User: What surface does this nanobody cover on its target, an unannotated protein from an unclassified Lentimonas?

Target, possibly a single domain: MSSASTYKTTTAPHRRSTPKPKEFTPTAANIQALREALSLSKAAFAREVGVSPASINNWEKKTGTLNIHPDSLKKLKRLYESKEQ

Starting nanobody: QVQLVESGGGSVQAGGSLRLSCAASGRTDSIRFMAWFRQAPGKERENVAVIIRRTGRTYYAESVKGRFTISRDNAKNTVYLQMNSLKPEDTAVYYCAAVNRLPGDLFAAEGYDYWGQGTQVTVSS

Co-folded model of the target and the binder:
Amino acid sequence: MSSASTYKTTTAPHRRSTPKPKEFTPTAANIQALREALSLSKAAFAREVGVSPASINNWEKKTGTLNIHPDSLKKLKRLYESKEQ
Amino acid sequence: QVQLVESGGGSVQAGGSLRLSCAASGRTDSIRFMAWFRQAPGKERENVAVIIRRTGRTYYAESVKGRFTISRDNAKNTVYLQMNSLKPEDTAVYYCAAVNRLPGDLFAAEGYDYWGQGTQVTVSS
């Protein structure tokens, strides 16, 4: 009678009806959108990413794909994943 | 559930202008990003413009910068694409798209969950 509730609580969530989040692509627009979604200034965002505020300004103004140090890219991706929560 | 309906497509001579509309209905308060995409025959669907619902910030594909303007009317839950200085290369089916979360790539079609049926734009030389 109430086994549907028990079944729900004893199994891992399998309801993945929404598309999975896409991997973060480090372009100027995507970085700006991430920073604004986090409600961070360029200076605060720079501290989270481990770069100077000038780097953030330059990234957000550049066209095309950015060359970002792997350590900074990892932090950007982690910030993106945390915002999805 | 969000429903998107495009309108305003048609035929125009090169150099002309058209204004597309995308009316959103349903749970529109949850929409965070809206965009226009286009698909020419035999080509991949490509981004044209993006607007952030909360801030109004816009982004454009390089091929349309200075000619196209995306805008919104919050009261009507409608997004517009003003297309000026049209070229034959702009001929395509134009699609409105929306999503309730931050995409990993604002310019990728895969980042958008809701789509209209499209409106044809034809630019003749």
């Amino acid at each position: 009678m109430s086994s549907a509730s028990t079944y729900k609580t004893t199994t891992a969530p399998h309801r993945r009806s929404t598309p999975k989040p896409k991997e973060f692509t480090p372009t100027a627009a995507n970085i700006q959108a991430l920073r604004e979604a986090l409600s961070l200034s360029k200076a605060a965002f720079a501290r989270e990413v481990g770069v100077s505020p000038a780097s953030i300004n330059n990234w957000e103004k550049k066209t095309g794909t950015l060359n970002i140090h792997p350590d900074s890219l990892k932090k950007l991706k982690r910030l993106y994943e945390s915002k999805e929560q | 559930q969000v429903q998107l309906v495009e309108s305003g497509g048609g035929s125009v001579q090169a150099g002309g202008s058209l204004r597309l509309s995308c009316a959103a209905s349903g749970r529109t308060d949850s929409i965070r990003f809206m965009a226009w995409f286009r698909q020419a025959p035999g080509k991949e669907r490509e981004n044209v413009a993006v607007i952030i619902r909360r801030t109004g910030r816009t982004y454009y594909a390089e091929s349309v910068k200075g000619r196209f303007t995306i805008s919104r009317d919050n009261a009507k839950n409608t997004v517009y694409l003003q297309m000026n200085s049209l070229k034959p290369e702009d001929t395509a089916v134009y699609y409105c798209a929306a999503v309730n979360r931050l995409p990993g790539d604002l310019f990728a079609a895969e980042g958008y969950d809701y789509w209209g049926q499209g409106t044809q734009v034809t630019v003749s030389s």

Reply: It covers the target's helix around Ala29 to Glu36, the preceding loop with Lys22 and Thr25, and Tyr80 on another helix. All structures and binding changes here are computed predictions, not observations. Numbering is sequential along each chain, rather than by an antibody scheme, and mutations are always in the nanobody.

User: What does Asn100Ser/Glu110Gly do in CDR3? Asn100 has no steady contact, while Glu110 rests against the target's Lys22.

Reply: Predicted affinity decreases. Neither new residue holds a contact, and the nanobody shifts, reaching the target's Ser5 and Tyr7 but loosening on Ala29 and Ala33. Removing an acid beside a lysine may contribute.

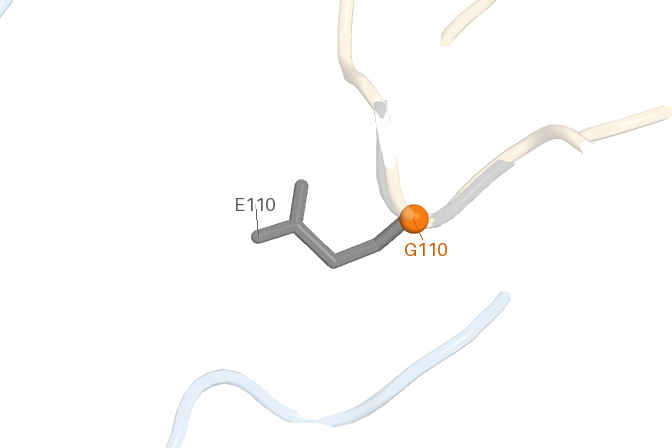
Glu110Gly, with no target residue close enough to draw; close-ups show old side chains gray, new ones orange and target residues blue. Only one of the repeated predictions is pictured each time, with dashes for its possible hydrogen bonds; some don't hold up in repeat predictions, and the text doesn't count them.

User: And Pro103Ala/Phe107Asp? Pro103 grazes the target's Tyr80, and Phe107 lies against its Ala29.

Reply: Predicted affinity decreases sharply, and no reliable pose emerges. Aspartate probably suits the nonpolar alanine poorly, and losing proline may loosen CDR3.

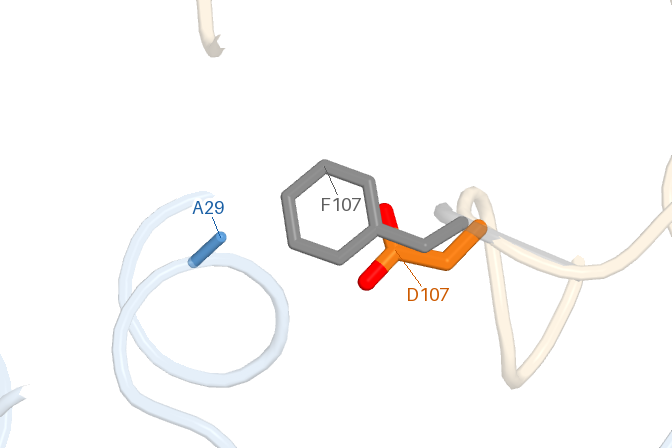
Phe107Asp on the earlier pose, beside the target's Ala29.

User: What about Arg57Asp/Asp105Glu? Arg57 in CDR2 touches the target's Gln32 and salt-bridges to Glu36. Asp105 touches its Thr25 and hydrogen-bonds to Asn30.

Reply: There is a large decrease in predicted affinity, with no trustworthy placement. Asp57 would face a like charge, and the longer Glu105 might overshoot Asn30. Either could be responsible.

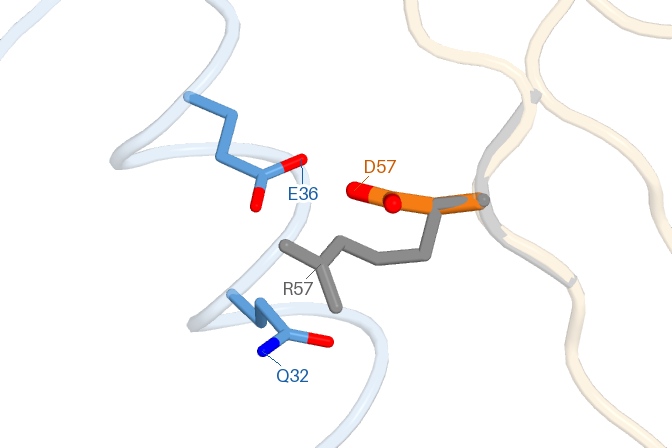
Arg57Asp on the earlier pose, with the target's Gln32 and Glu36.

User: Next is Leu106Gly/Phe107Ile. Both original residues touch the target's Ala29; Leu106 also covers Ala33, and its backbone bonds to Asn30.

Reply: Predicted affinity decreases steeply, leaving the pose uncertain. Together these mutations likely strip away much of the nonpolar cover over the helix.

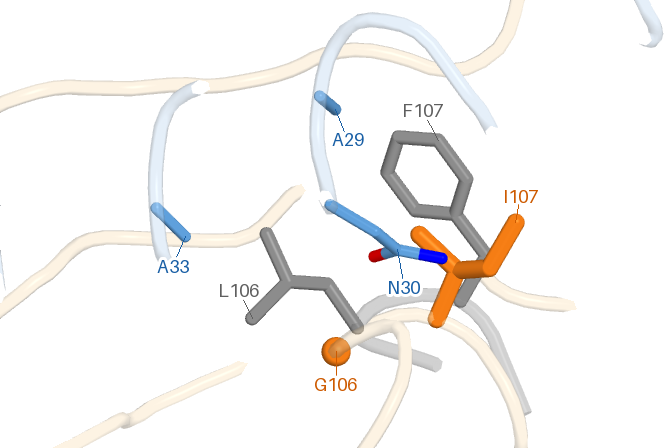
Leu106Gly/Phe107Ile on the earlier pose, with the target's Ala29, Asn30 and Ala33.

User: How does Ala108Asp/Ala109Pro fare? Neither CDR3 alanine steadily touches the target.

Reply: Predicted affinity increases, and this design becomes the running best. The new residues make no steady contact either, but the nanobody's Arg54 gains a hydrogen bond to the backbone of the target's Glu36. Proline may stiffen the loop, though the pair's effects cannot be separated.

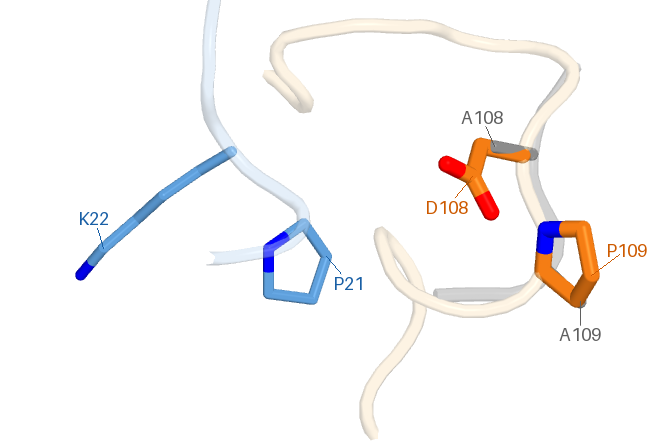
Ala108Asp/Ala109Pro near the target's Pro21 and Lys22.

User: On that background, what of Thr55Ser/Gly104Val? Thr55 in CDR2 brushes the target's Glu36, and Gly104's backbone bonds to Thr25 and Tyr80.

Reply: The design suffers a large decrease in predicted affinity. Yet Ser55 bonds to Glu36, and Val104 keeps both backbone bonds while touching the target's Lys22, Glu23, Phe24 and Tyr80. The contacts do not explain the loss; valine might strain a turn suited to glycine.

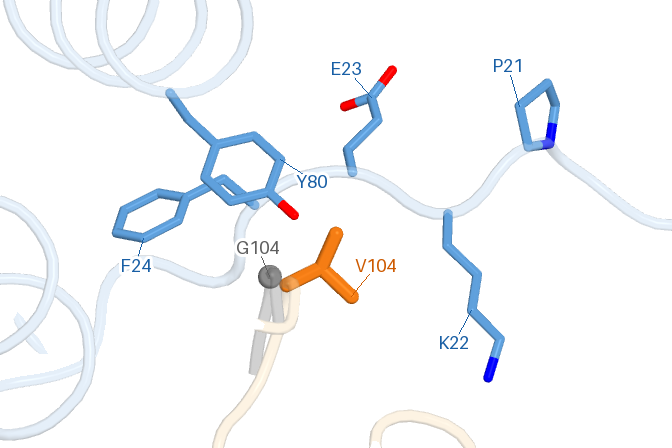
Gly104Val among the target's Pro21 to Phe24 and Tyr80.

User: What about Arg53Ile, at a CDR2 position without a steady contact?

Reply: Predicted affinity is essentially unchanged, so the running best stays. Ile53 also makes no lasting contact, which probably explains the tolerance, although neighboring Ile52 now meets the target's Ala33.

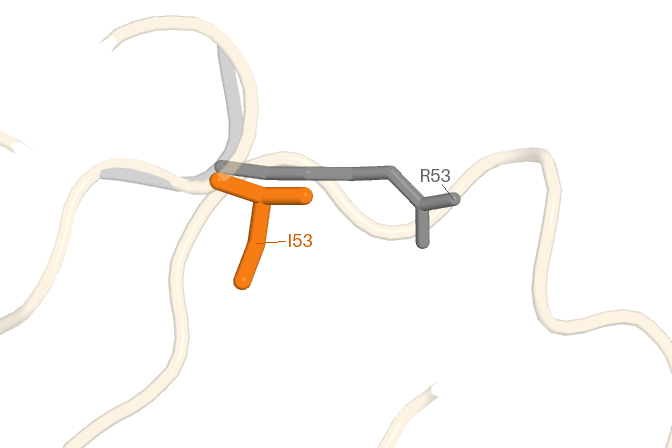
Arg53Ile, with no target residue near enough to draw.

User: And Arg57His/Tyr59Thr? Arg57 pairs with the target's Glu36, while Tyr59 lies on Ala29 and Gln32, hydrogen-bonding to the latter.

Reply: Predicted affinity decreases greatly, and no dependable pose is found. Both replacements are shorter and histidine is mostly neutral, so CDR2 plausibly loses its hold on the helix.

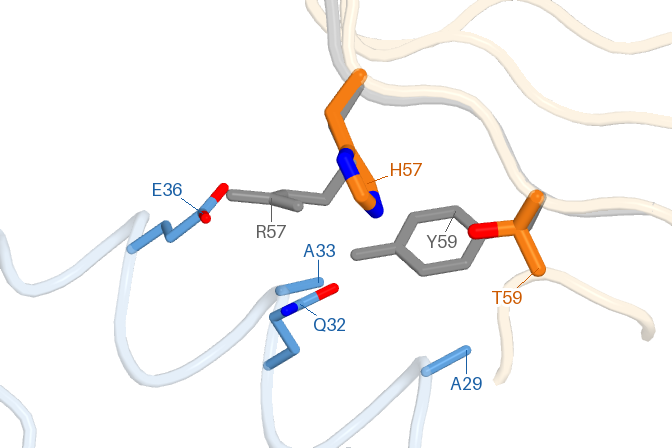
Arg57His/Tyr59Thr on the earlier pose, with the target's Ala29, Gln32, Ala33 and Glu36.

User: What happens with Leu102Arg/Phe107Leu? Leu102 nestles against the target's Ala33, Leu34 and Tyr80, its backbone bonding to Tyr80. Phe107 covers Ala29.

Reply: A steep decrease in predicted affinity follows, with the placement unresolved. Arginine would bring charge into a nonpolar patch near the target's Lys83, and losing the phenylalanine ring may also matter.

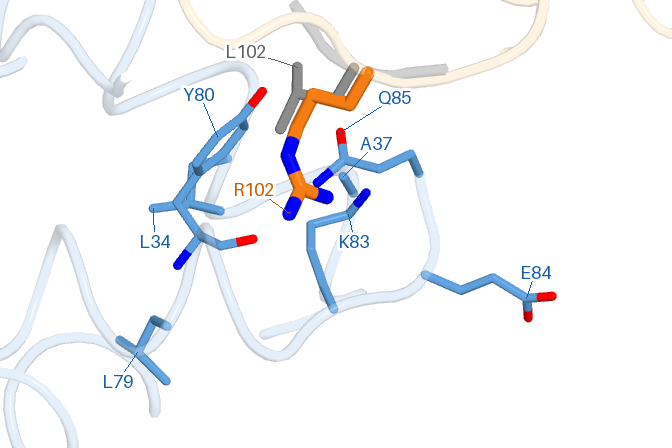
Leu102Arg on the earlier pose, with target residues including Leu34, Tyr80 and Lys83.

User: How about Arg32Tyr/Asp105His? Arg32 in CDR1 sits near the target's like-charged Lys83, and Asp105 contacts Thr25 and Asn30.

Reply: Predicted affinity decreases markedly, without a credible pose. Any relief of repulsion may be outweighed by disrupting the bond to Asn30, but neither mutation is tested alone.

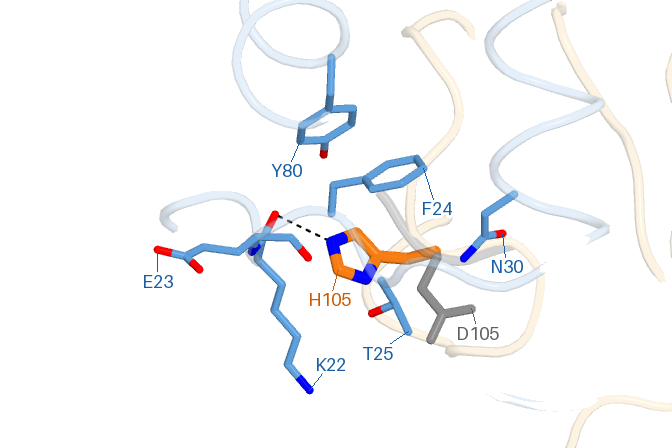
Asp105His with the target's Lys22 to Thr25, Asn30 and Tyr80.

User: What does Gly111Arg do? This CDR3 glycine has no steady partner.

Reply: It leaves predicted affinity about level, and is not kept. Arg111 touches the target's Lys22 and bonds to the Glu23 backbone, but the pose shifts and Arg54 loses its bond to Glu36. The gains and loss may cancel.

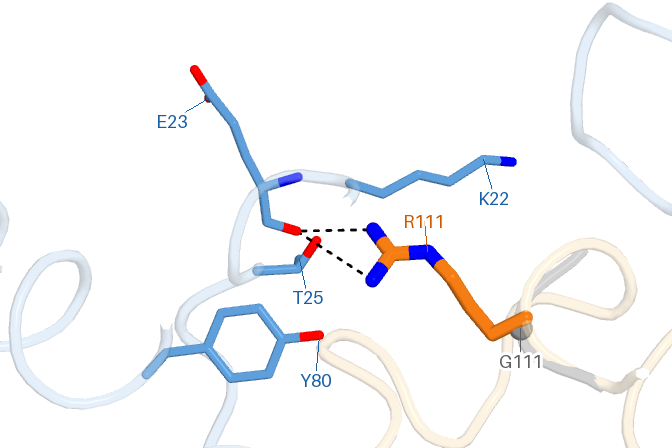
Gly111Arg with the target's Lys22, Glu23, Thr25 and Tyr80.

User: And Arg101Ser/Leu106Tyr? Arg101 skims the target's Lys22, while Leu106 covers Ala29 and Ala33.

Reply: Predicted affinity decreases substantially. Ser101 only grazes the target's Glu84, and Tyr106 lies on Asn30, Ala33 and Leu34. The nanobody moves, gaining contacts at Ala37 and Ser39, while its Leu102 loses its packing on Ala33, Leu34 and Tyr80. The bulky ring may crowd that leucine out.

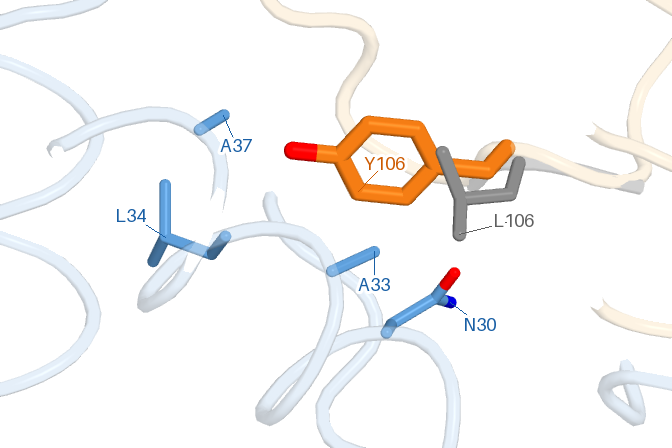
Leu106Tyr with the target's Asn30, Ala33, Leu34 and Ala37.

User: What about Asp108Gln? Asp108 has no steady target contact in the running best.

Reply: The decrease in predicted affinity is large. The pose shifts and Gln108 also finds no partner, so direct contacts offer no explanation. An effect on loop shape is possible.

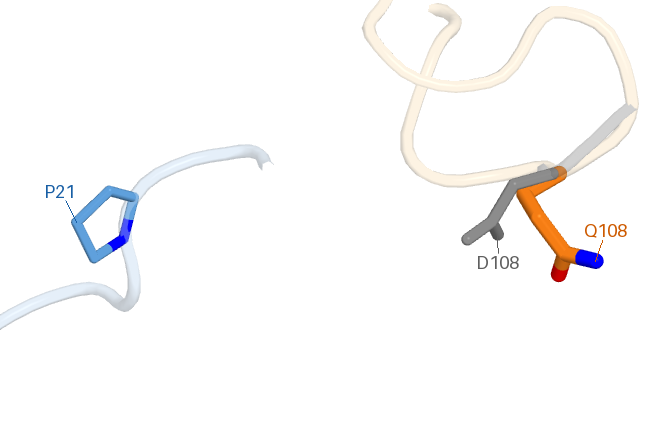
Asp108Gln near the target's Pro21.

User: How does Leu106Ile fare? The leucine covers the target's Ala29 and Ala33, with a backbone bond to Asn30.

Reply: Here predicted affinity increases, giving a new running best. Ile106 keeps Asn30 and Ala33 but releases Ala29. The nanobody's Phe33 and Ile52 settle onto Ala33, with Phe33 also reaching Ala37, while Leu102 leaves Ala33 and Leu34. Branching nearer the backbone may let the helix sit more snugly.

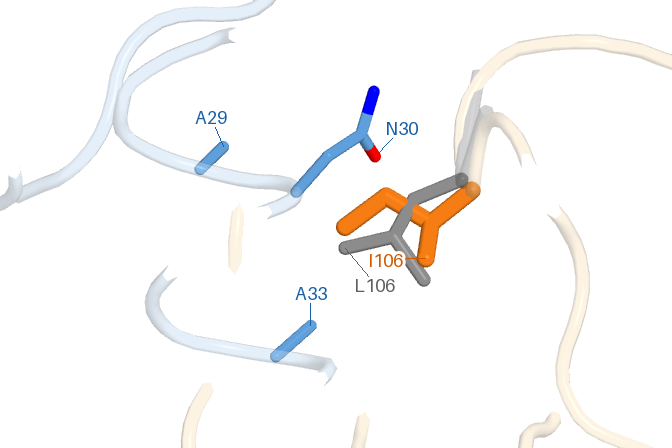
Leu106Ile with the target's Ala29, Asn30 and Ala33.

User: With that carried forward, what of Asp108Phe/Glu110Asp? Asp108 lacks a steady partner, and Glu110 now rests on the target's Lys20.

Reply: Predicted affinity hardly changes, and the running best stands. In a shifted pose, Phe108 brushes the target's Arg15 and Arg16, Asp110 brushes Arg16, and Ile52 meets Glu36. An acid at 108 therefore seems dispensable, at least in this combination.

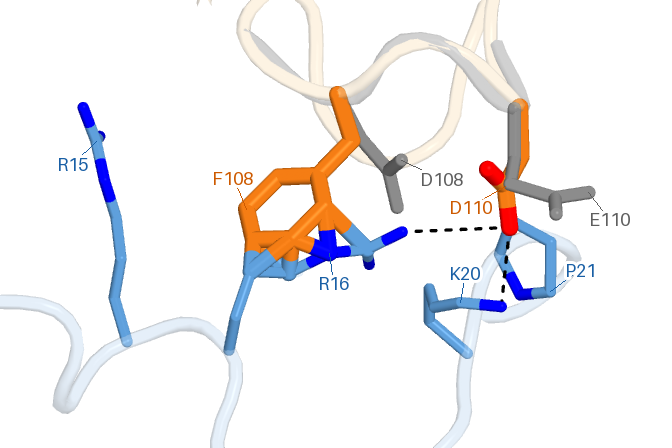
Asp108Phe/Glu110Asp with the target's Arg15, Arg16, Lys20 and Pro21.

User: And Gly111Asp, where the glycine makes no steady contact?

Reply: Predicted affinity increases, making this the running best. The pose adjusts, and Asp111 forms a salt bridge with the target's Lys22. Arginine reaches the same lysine without a net gain, suggesting that complementary charge matters.

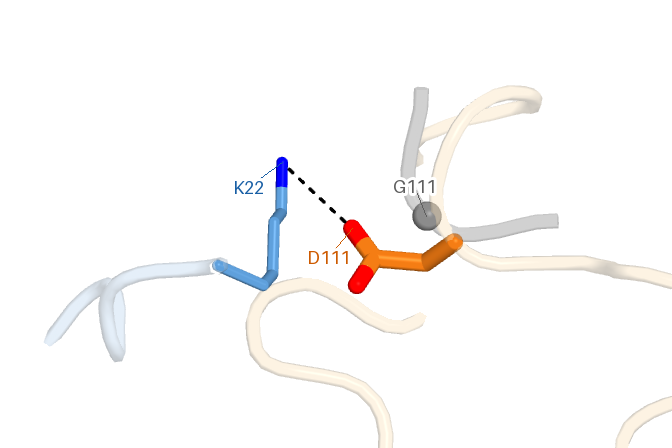
Gly111Asp beside the target's Lys22.

User: Which design is best overall?

Reply: The one carrying Leu106Ile/Ala108Asp/Ala109Pro/Gly111Asp. Its predicted affinity is far above the start's, and its interface is modelled with confidence.

Its sequence: QVQLVESGGGSVQAGGSLRLSCAASGRTDSIRFMAWFRQAPGKERENVAVIIRRTGRTYYAESVKGRFTISRDNAKNTVYLQMNSLKPEDTAVYYCAAVNRLPGDIFDPEDYDYWGQGTQVTVSS

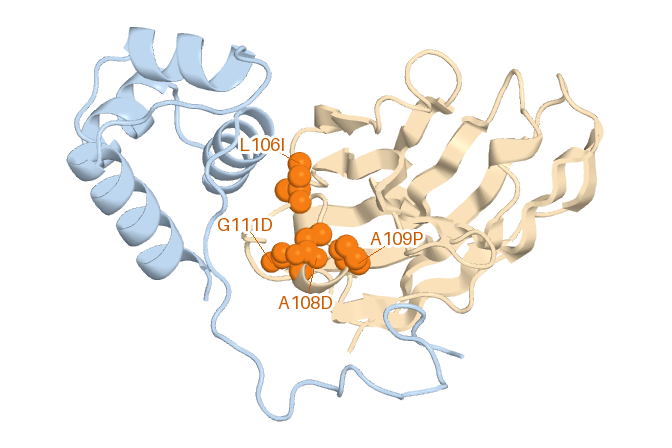
The whole final complex, with the target pale blue, the nanobody pale orange and changed side chains as orange spheres.

User: So what does this target want from a binder?

Reply: The predictions favor nonpolar cover over the target's Ala29, Ala33 and Ala37, supplied by the nanobody's Phe33, Ile52, Tyr59, Phe107 and Ile106, with Leu102 against the target's Tyr80. Polar anchors surround this patch: the nanobody's Arg57 and Thr55 engage Glu36, Tyr59 bonds to Gln32, Asp105 to Asn30, and Gly104's backbone to Thr25 and Tyr80. The target's basic loop suits acids, with Asp108 and Asp111 pairing with its Lys22, and Glu110 with its Arg16.

The predictions disfavor glutamine at nanobody position 108. Less certainly, because these mutations come in pairs, they argue against charge at 102 or 107, valine at 104, glycine or tyrosine at 106, and replacing Arg57, Tyr59, Asp105 or Phe107.